Interviewer: The target is an Enterocin A Immunity family protein from Bacillota: MSRKKKRMLEENALLARAYDLILNKETAEDERIKLVEFKNAVEDRKDFELQTMKLARGLRLLALSKFNNKKNLSPEVGKLYMDISSTGFF

The starting binder is: HLTLRAVVIHITKEVDKLRRAAEAGKASLTALKNGSEETIGLINVVKNGDLEEAERANALRRLNRSLKTLTEAVAAS

Structure prediction before any mutation:
């Protein structure tokens, strides 16, 4: 499998996962907003890596804000954050 | 589900990595500025977060060490 095709498959999987979470009733509205921003940006542009980093950073800031209020990211959004978190640093 | 402890451990490690890159002269100015801002934000969350005292103290020590290096690197660039 070519490197380009492998990357495209991974990107499509992440985008599909974002779509699923946008429709998930457990997703909080502030989390959904970040996911919609990611989806729209990816659909409008080809800079997938940058948008993934922005999503990871956005979800991290939400997680920290929710912790300050004794709340958490929804379970599946939290799992998404952990899976992409290495791309959102610096 | 994702806990504050898990996020603090993960971010502290990544900030440590950035500090080491800064010490080696391998961190971009953008990374240094972004890293400094996020470290300040994390310190504030850790100070008030639901962590055990020993975990809080350890995280604050590591984050403050890294912040000093990152801030000095920004000032030097």
């Amino acid at each position: 499998m070519s490197r380009k095709k492998k990357r495209m498959l991974e990107e499509n999987a992440l985008l599909a996962r974002a779509y699923d979470l946008i429709l998930n009733k457990e997703t909080a509205e502030d989390e959904r907003i970040k996911l919609v921003e990611f989806k729209n940006a990816v659909e409008d542009r080809k800079d997938f890596e940058l948008q993934t980093m922005k999503l990871a950073r956005g979800l991290r800031l939400l997680a920290l804000s929710k912790f300050n209020n004794k709340k958490n990211l929804s379970p599946e959004v939290g799992k998404l954050y952990m899976d992409i978190s290495s791309t959102g640093f610096f | 589900h994702l806990t504050l402890r898990a996020v603090v451990i993960h971010i502290t490690k990544e900030v440590d990595k950035l500090r080491r890159a800064a010490e080696a002269g391998k961190a971009s100015l953008t990374a240094l500025k972004n890293g400094s801002e996020e470290t300040i934000g994390l310190i504030n969350v850790v100070k008030n977060g639901d962590l055990e005292e020993a975990e809080r103290a350890n995280a604050l020590r590591r984050l403050n060490r890294s912040l000093k290096t990152l801030t000095e690197a920004v000032a030097a660039s």

Every structure and binding outcome here is computed rather than measured.

Tell me if the binder mutations Leu2Arg + Ile11Leu compromise binding.

Designer: Yes, predicted binding is severely compromised, so the start remains our reference. There, Leu2 lies against the target's Gly78, Tyr81 and Met82, and Ile11 against its Arg60 and Phe89. The variant cannot be placed reliably. A charge may suit Leu2's largely nonpolar patch poorly, but either mutation could be responsible.

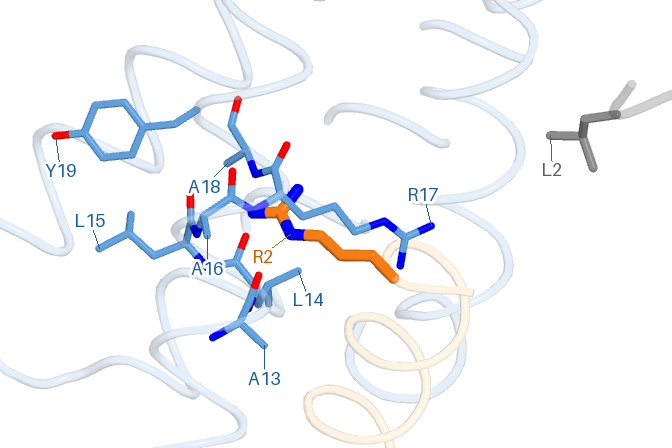
Leu2Arg laid onto the reference pose, with the old side chain gray, the new one orange and target residues Ala13 to Tyr19 blue. The close-ups each come from a single predicted structure, whose polar contacts are dashed; a bond that most other predictions lack is treated as absent in the text.

Interviewer: How does His10Lys affect the binder's recognition of the target?

Designer: Predicted recognition looks essentially the same, and His10 stays. Both side chains touch and hydrogen-bond to target Ser85, which may explain the tie. Lysine also meets target Met82, and contacts shift around the binder's first two residues.

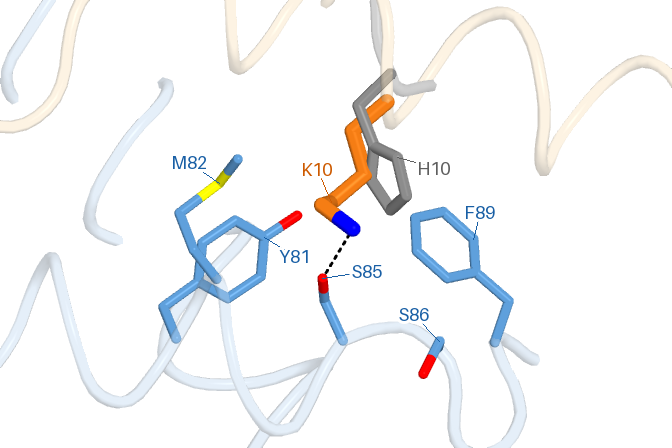
His10Lys with target Tyr81, Met82, Ser85, Ser86 and Phe89.

Interviewer: Does the Val15Leu + Glu37Phe variant lose or gain affinity?

Designer: Neither gain nor loss is predicted, so neither mutation is kept. Leucine rests on target Phe90 as valine does. Glu37 only grazes target Arg57, and phenylalanine finds no lasting partner, so little seems to be traded.

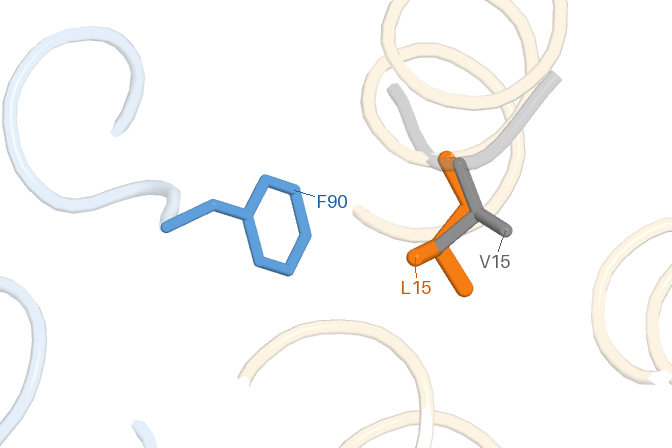
Val15Leu with target Phe90.

Interviewer: What is the net effect of Ile11Met?

Designer: A large net loss in predicted binding. Ile11, in the binder's first helix, touches target Arg60 and Phe89, whereas the methionine variant has no dependable binding arrangement. The contacts don't reveal why, and isoleucine stays.

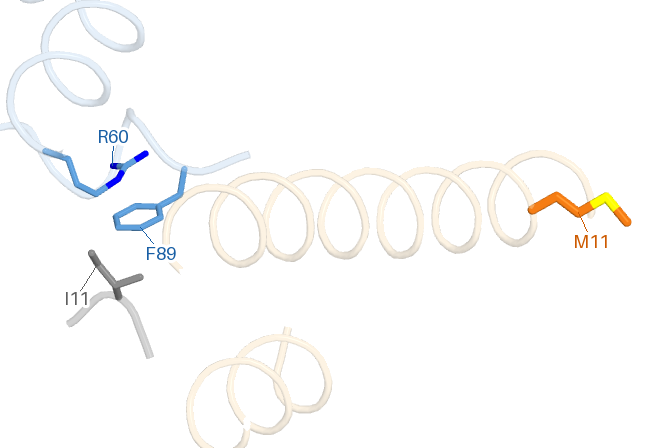
Ile11Met laid onto the reference pose, with target Arg60 and Phe89.

Interviewer: Does Glu14Gln bring about stronger binding than the reference?

Designer: Yes, stronger binding is predicted, and this becomes the reference. Glu14, on the first helix, leans on target Phe89. Glutamine instead hydrogen-bonds to the backbone of target Ser85 and sits against Gly88 and Phe90, while binder Ile11 loses its Phe89 contact. An amide can donate a hydrogen bond where a charged carboxylate cannot, which plausibly explains the gain.

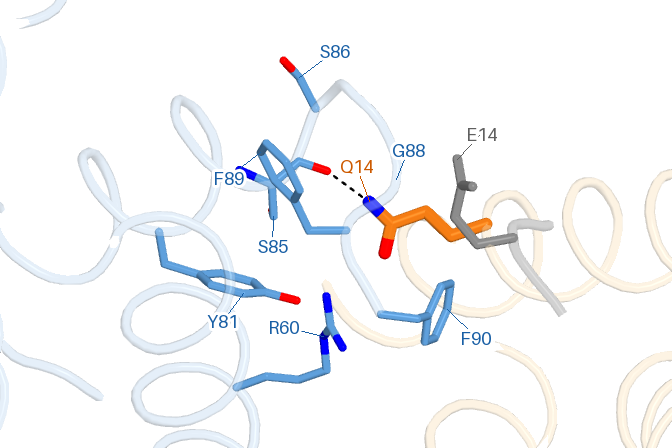
Glu14Gln with target residues including Ser85, Gly88, Phe89 and Phe90.

Interviewer: Tell me if Leu18Phe compromises binding.

Designer: Yes, modelled binding is badly compromised, so Leu18 stays. It meets target Phe90 from further along the first helix, and the variant yields no trustworthy complex. Aromatic rings can stack well, but this spot may lack room for a second one.

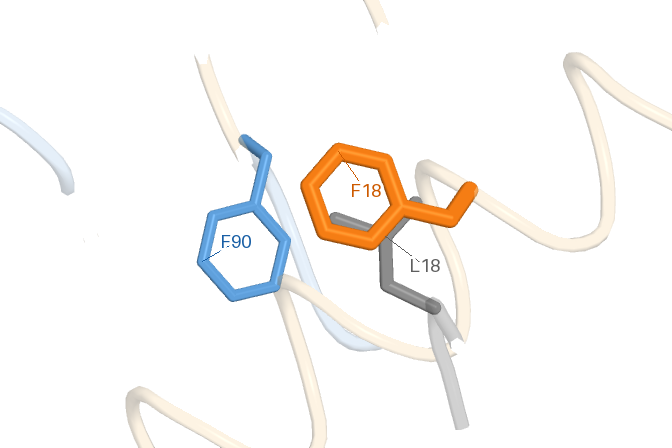
Leu18Phe laid onto the reference pose, with target Phe90.

Interviewer: Help me understand what Ile11Asp does to recognition.

Designer: Predicted recognition suffers greatly, and the reference stands. Ile11 lies along target Arg60, so a salt bridge might seem possible, yet the variant has no reliable placement. The position may need nonpolar surface against arginine's carbon chain more than an opposite charge.

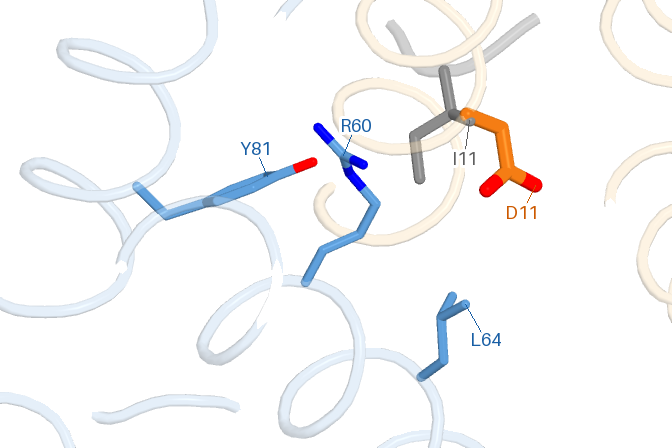
Ile11Asp laid onto the reference pose, with target Arg60, Leu64 and Tyr81.

Interviewer: Does the Leu42Lys variant lose or gain affinity?

Designer: It loses a great deal of predicted affinity and is set aside. Leu42, in the second helix, only brushes target Leu64, but with lysine the binder's placement becomes uncertain. A positive charge may be unwelcome near that leucine and the target's Arg60.

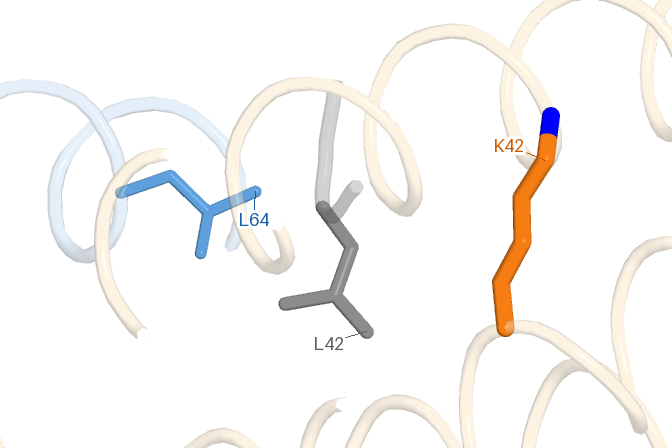
Leu42Lys laid onto the reference pose, with target Leu64.

Interviewer: What is the net effect of His1Gly + Ala54Glu?

Designer: A large net loss in computed binding, so neither is kept. His1 touches target Asn72 and Pro75, while Ala54, in the third helix, has no lasting target contact. The variant gives no reliable complex. Removing histidine's ring is a plausible cause, but the two effects can't be separated.

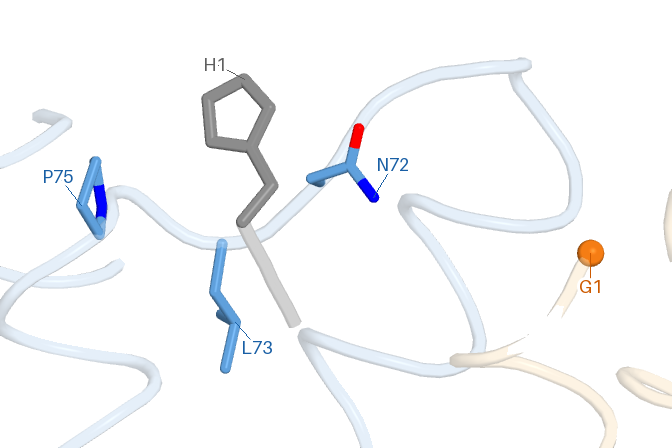
His1Gly laid onto the reference pose, with target Asn72, Leu73 and Pro75.

Interviewer: Does Val15Tyr bring about stronger binding?

Designer: No, predicted binding weakens sharply, and Val15 stays. Tyrosine still meets target Phe90, but binder Asn34 loses that ring, Gln14 loses target Gly88, and Leu2 loses its backbone hydrogen bond to target Asn72. The bulky side chain may unsettle the wider fit.

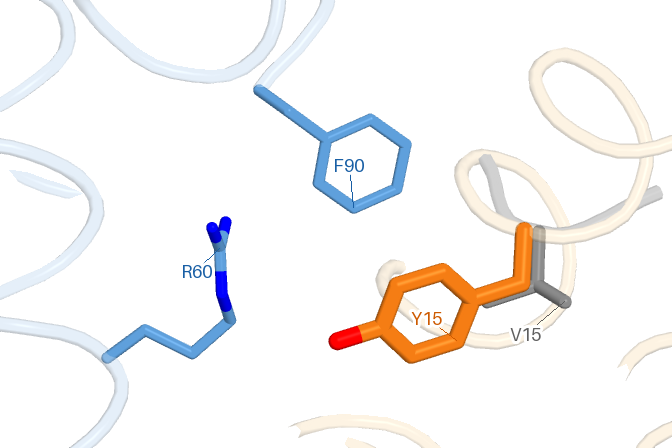
Val15Tyr with target Arg60 and Phe90.

Interviewer: Tell me if Val7Phe compromises binding.

Designer: It doesn't; it greatly strengthens predicted binding and gives a new reference. From the first helix, valine reaches only target Phe67. Phenylalanine keeps that contact and adds the target's Arg60, Ala63, Leu64 and Tyr81, apparently filling a largely hydrophobic pocket. Among other shifts, binder Ile11 gains target Tyr81, Leu42 settles against target Leu64 as Val45 leaves it, and Asn48 forms a backbone hydrogen bond to target Lys70.

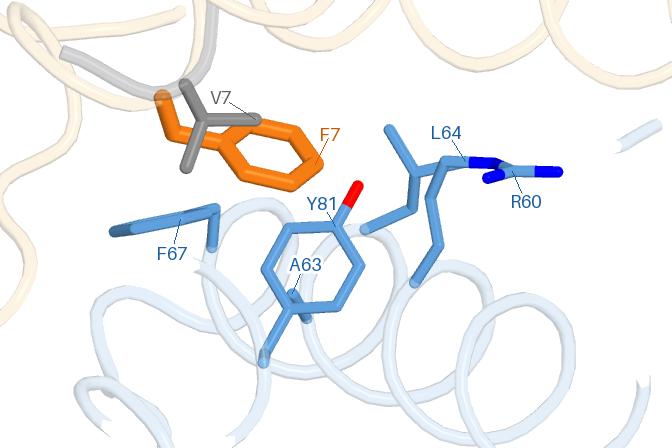
Val7Phe with target Arg60, Ala63, Leu64, Phe67 and Tyr81.

Interviewer: How does Leu42Arg affect recognition?

Designer: Recognition suffers heavily in the prediction, so Leu42 stays. Arginine retains the contact with target Leu64 and reaches Phe90 and Arg60, but this brings two positive charges together. Binder Ile11 also loses target Arg60 and Tyr81. Repulsion is a likely reason, consistent with the lysine result.

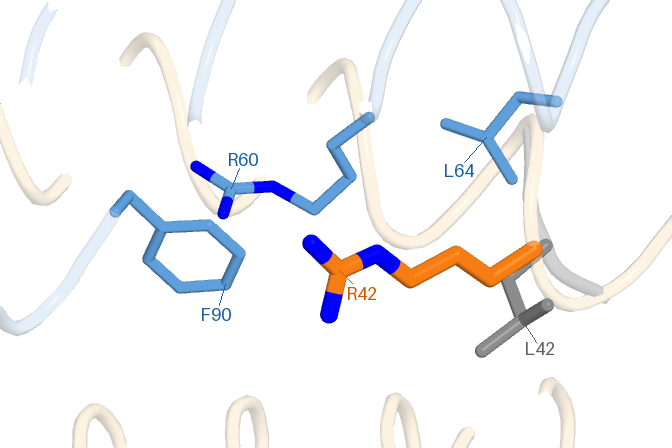
Leu42Arg with target Arg60, Leu64 and Phe90.

Interviewer: Does Val15Leu alone lose or gain affinity?

Designer: Neither, by prediction, and valine stays. Both residues rest on target Phe90, with no contact changes elsewhere. The position seems to accept a slightly larger aliphatic side chain, though not tyrosine.

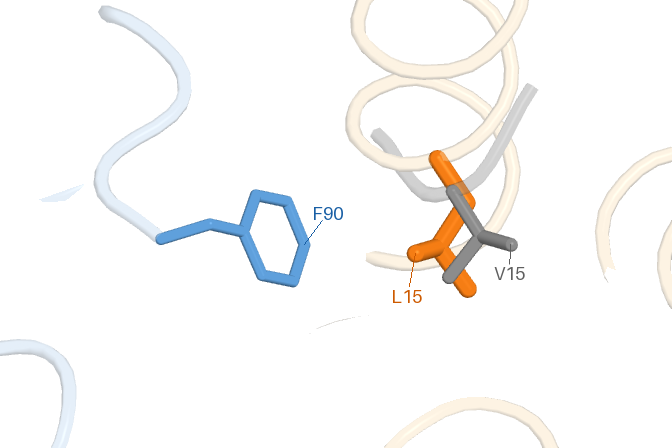
Val15Leu with target Phe90.

Interviewer: What is the net effect of Ile11Val + Glu38Asp?

Designer: A net gain in predicted binding, and both are carried forward. The smaller Val11 only skims target Arg60 and Tyr81. On the second helix, Asp38 keeps glutamate's salt bridges to target Arg57 and Arg60, and lies against Arg60 in place of Leu61 and Phe90. Binder Gln14 adds hydrogen bonds to target Tyr81 and Ser85, and binder Lys17 adds one to the backbone of target Thr87. Shorter side chains may let the helices seat better, but neither mutation can take the credit alone.

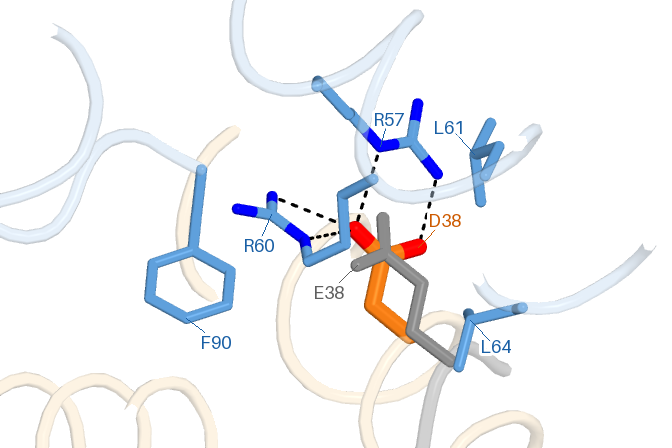
Glu38Asp with target Arg57, Arg60, Leu61, Leu64 and Phe90.

Interviewer: Does Leu2Ala + Asp38Thr bring about stronger binding?

Designer: No, modelled binding weakens, and the reference stands. Alanine gives up Leu2's contacts with target Gly78 and Met82. Neutral threonine touches target Phe90 but forfeits both salt bridges, and binder Glu37 loses its own bridge to target Arg57. Lost packing, lost charge pairing or both could be the cause.

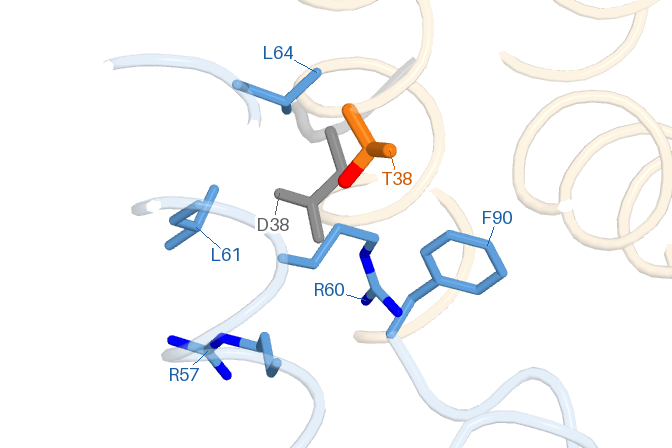
Asp38Thr with target Arg57, Arg60, Leu61, Leu64 and Phe90.

Interviewer: Tell me if Leu4Ile + Leu18Val compromises binding.

Designer: No, predicted binding is intact, though the reference stays. Position 4 still meets target Phe67 and position 18 target Phe90, as suits swaps between aliphatic residues. Hydrogen bonds to target Ser85 and Thr87 disappear, perhaps offset by binder Asp38 reaching Phe90 and binder Val45 reaching Phe67.

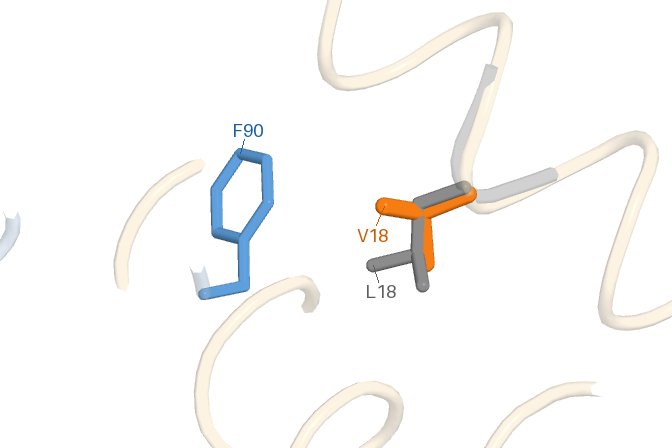
Leu18Val with target Phe90.

Interviewer: What does Asn48Gln do to recognition?

Designer: Computed recognition looks essentially the same, so Asn48 stays. Its backbone hydrogen bond from the second helix to target Lys70 gives way to glancing contacts with target Asn68 and Lys70, suggesting that the bond contributes little.

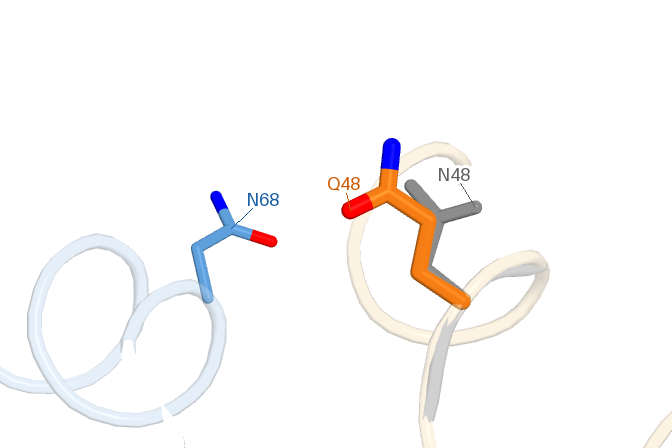
Asn48Gln with target Asn68.

Interviewer: Does the Val11Tyr variant lose or gain affinity?

Designer: Neither gain nor loss is expected, and Val11 stays. Where valine makes only light contact, tyrosine lies against target Arg60 and Phe90. However, binder Gln14 loses hydrogen bonds to target Tyr81 and the Ser85 backbone, so the changes may cancel. Size alone seems not to explain the methionine result, although that variant has a different reference.

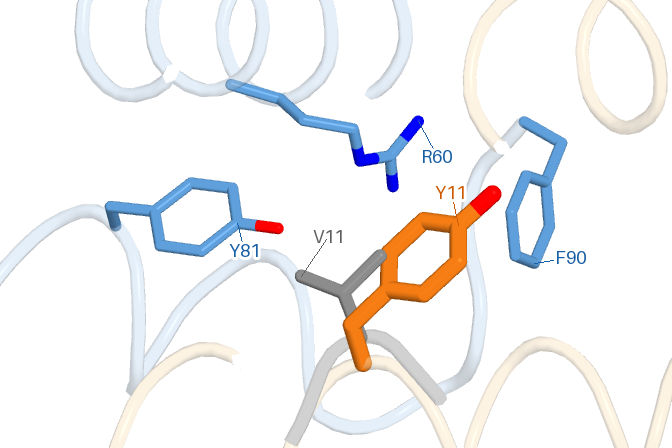
Val11Tyr with target Arg60, Tyr81 and Phe90.

Interviewer: What is the net effect of Gln14Glu + Val15Thr?

Designer: A large net loss in predicted binding, with no dependable complex, so neither is kept. Glutamate replaces an amide that hydrogen-bonds to target Tyr81 and Ser85, and threonine puts a hydroxyl where valine touches target Phe90. The earlier Glu14Gln result implicates position 14, but threonine may contribute too.

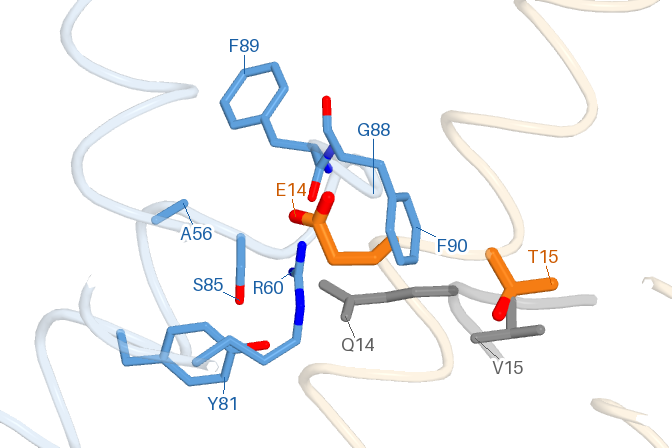
Gln14Glu + Val15Thr laid onto the reference pose, with target residues including Tyr81, Ser85, Gly88 and Phe90.

Interviewer: Which design is best overall?

Designer: The one carrying Val7Phe + Ile11Val + Glu14Gln + Glu38Asp. It is predicted to bind far better than the start, with a confidently modelled interface. Its sequence is: HLTLRAFVIHVTKQVDKLRRAAEAGKASLTALKNGSEDTIGLINVVKNGDLEEAERANALRRLNRSLKTLTEAVAAS

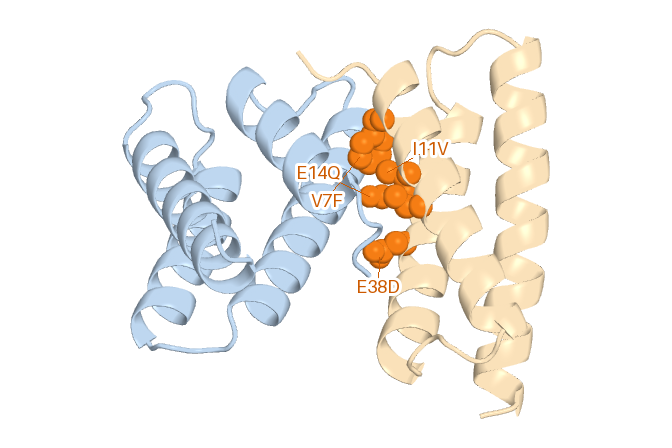
The final complex, with the target pale blue, the binder pale orange and side chains that differ from the start as orange spheres.

Interviewer: What does this target want from a binder?

Designer: On the binder's first helix, the predictions favor phenylalanine at 7, in the pocket lined by target Leu64, Phe67 and Tyr81, and glutamine at 14, hydrogen-bonding to target Tyr81 and Ser85. Valine or leucine suits both 15 and 18, against target Phe90. On the second helix, they favor leucine at 42 beside target Leu64 and an acid at 38 facing target Arg57 and Arg60, best as aspartate together with valine at 11.

They disfavor positive charge at 42, tyrosine at 15, phenylalanine at 18, and methionine or aspartate at 11. Keeping the binder's His1 and Leu2 looks prudent, though that evidence comes only from paired mutations.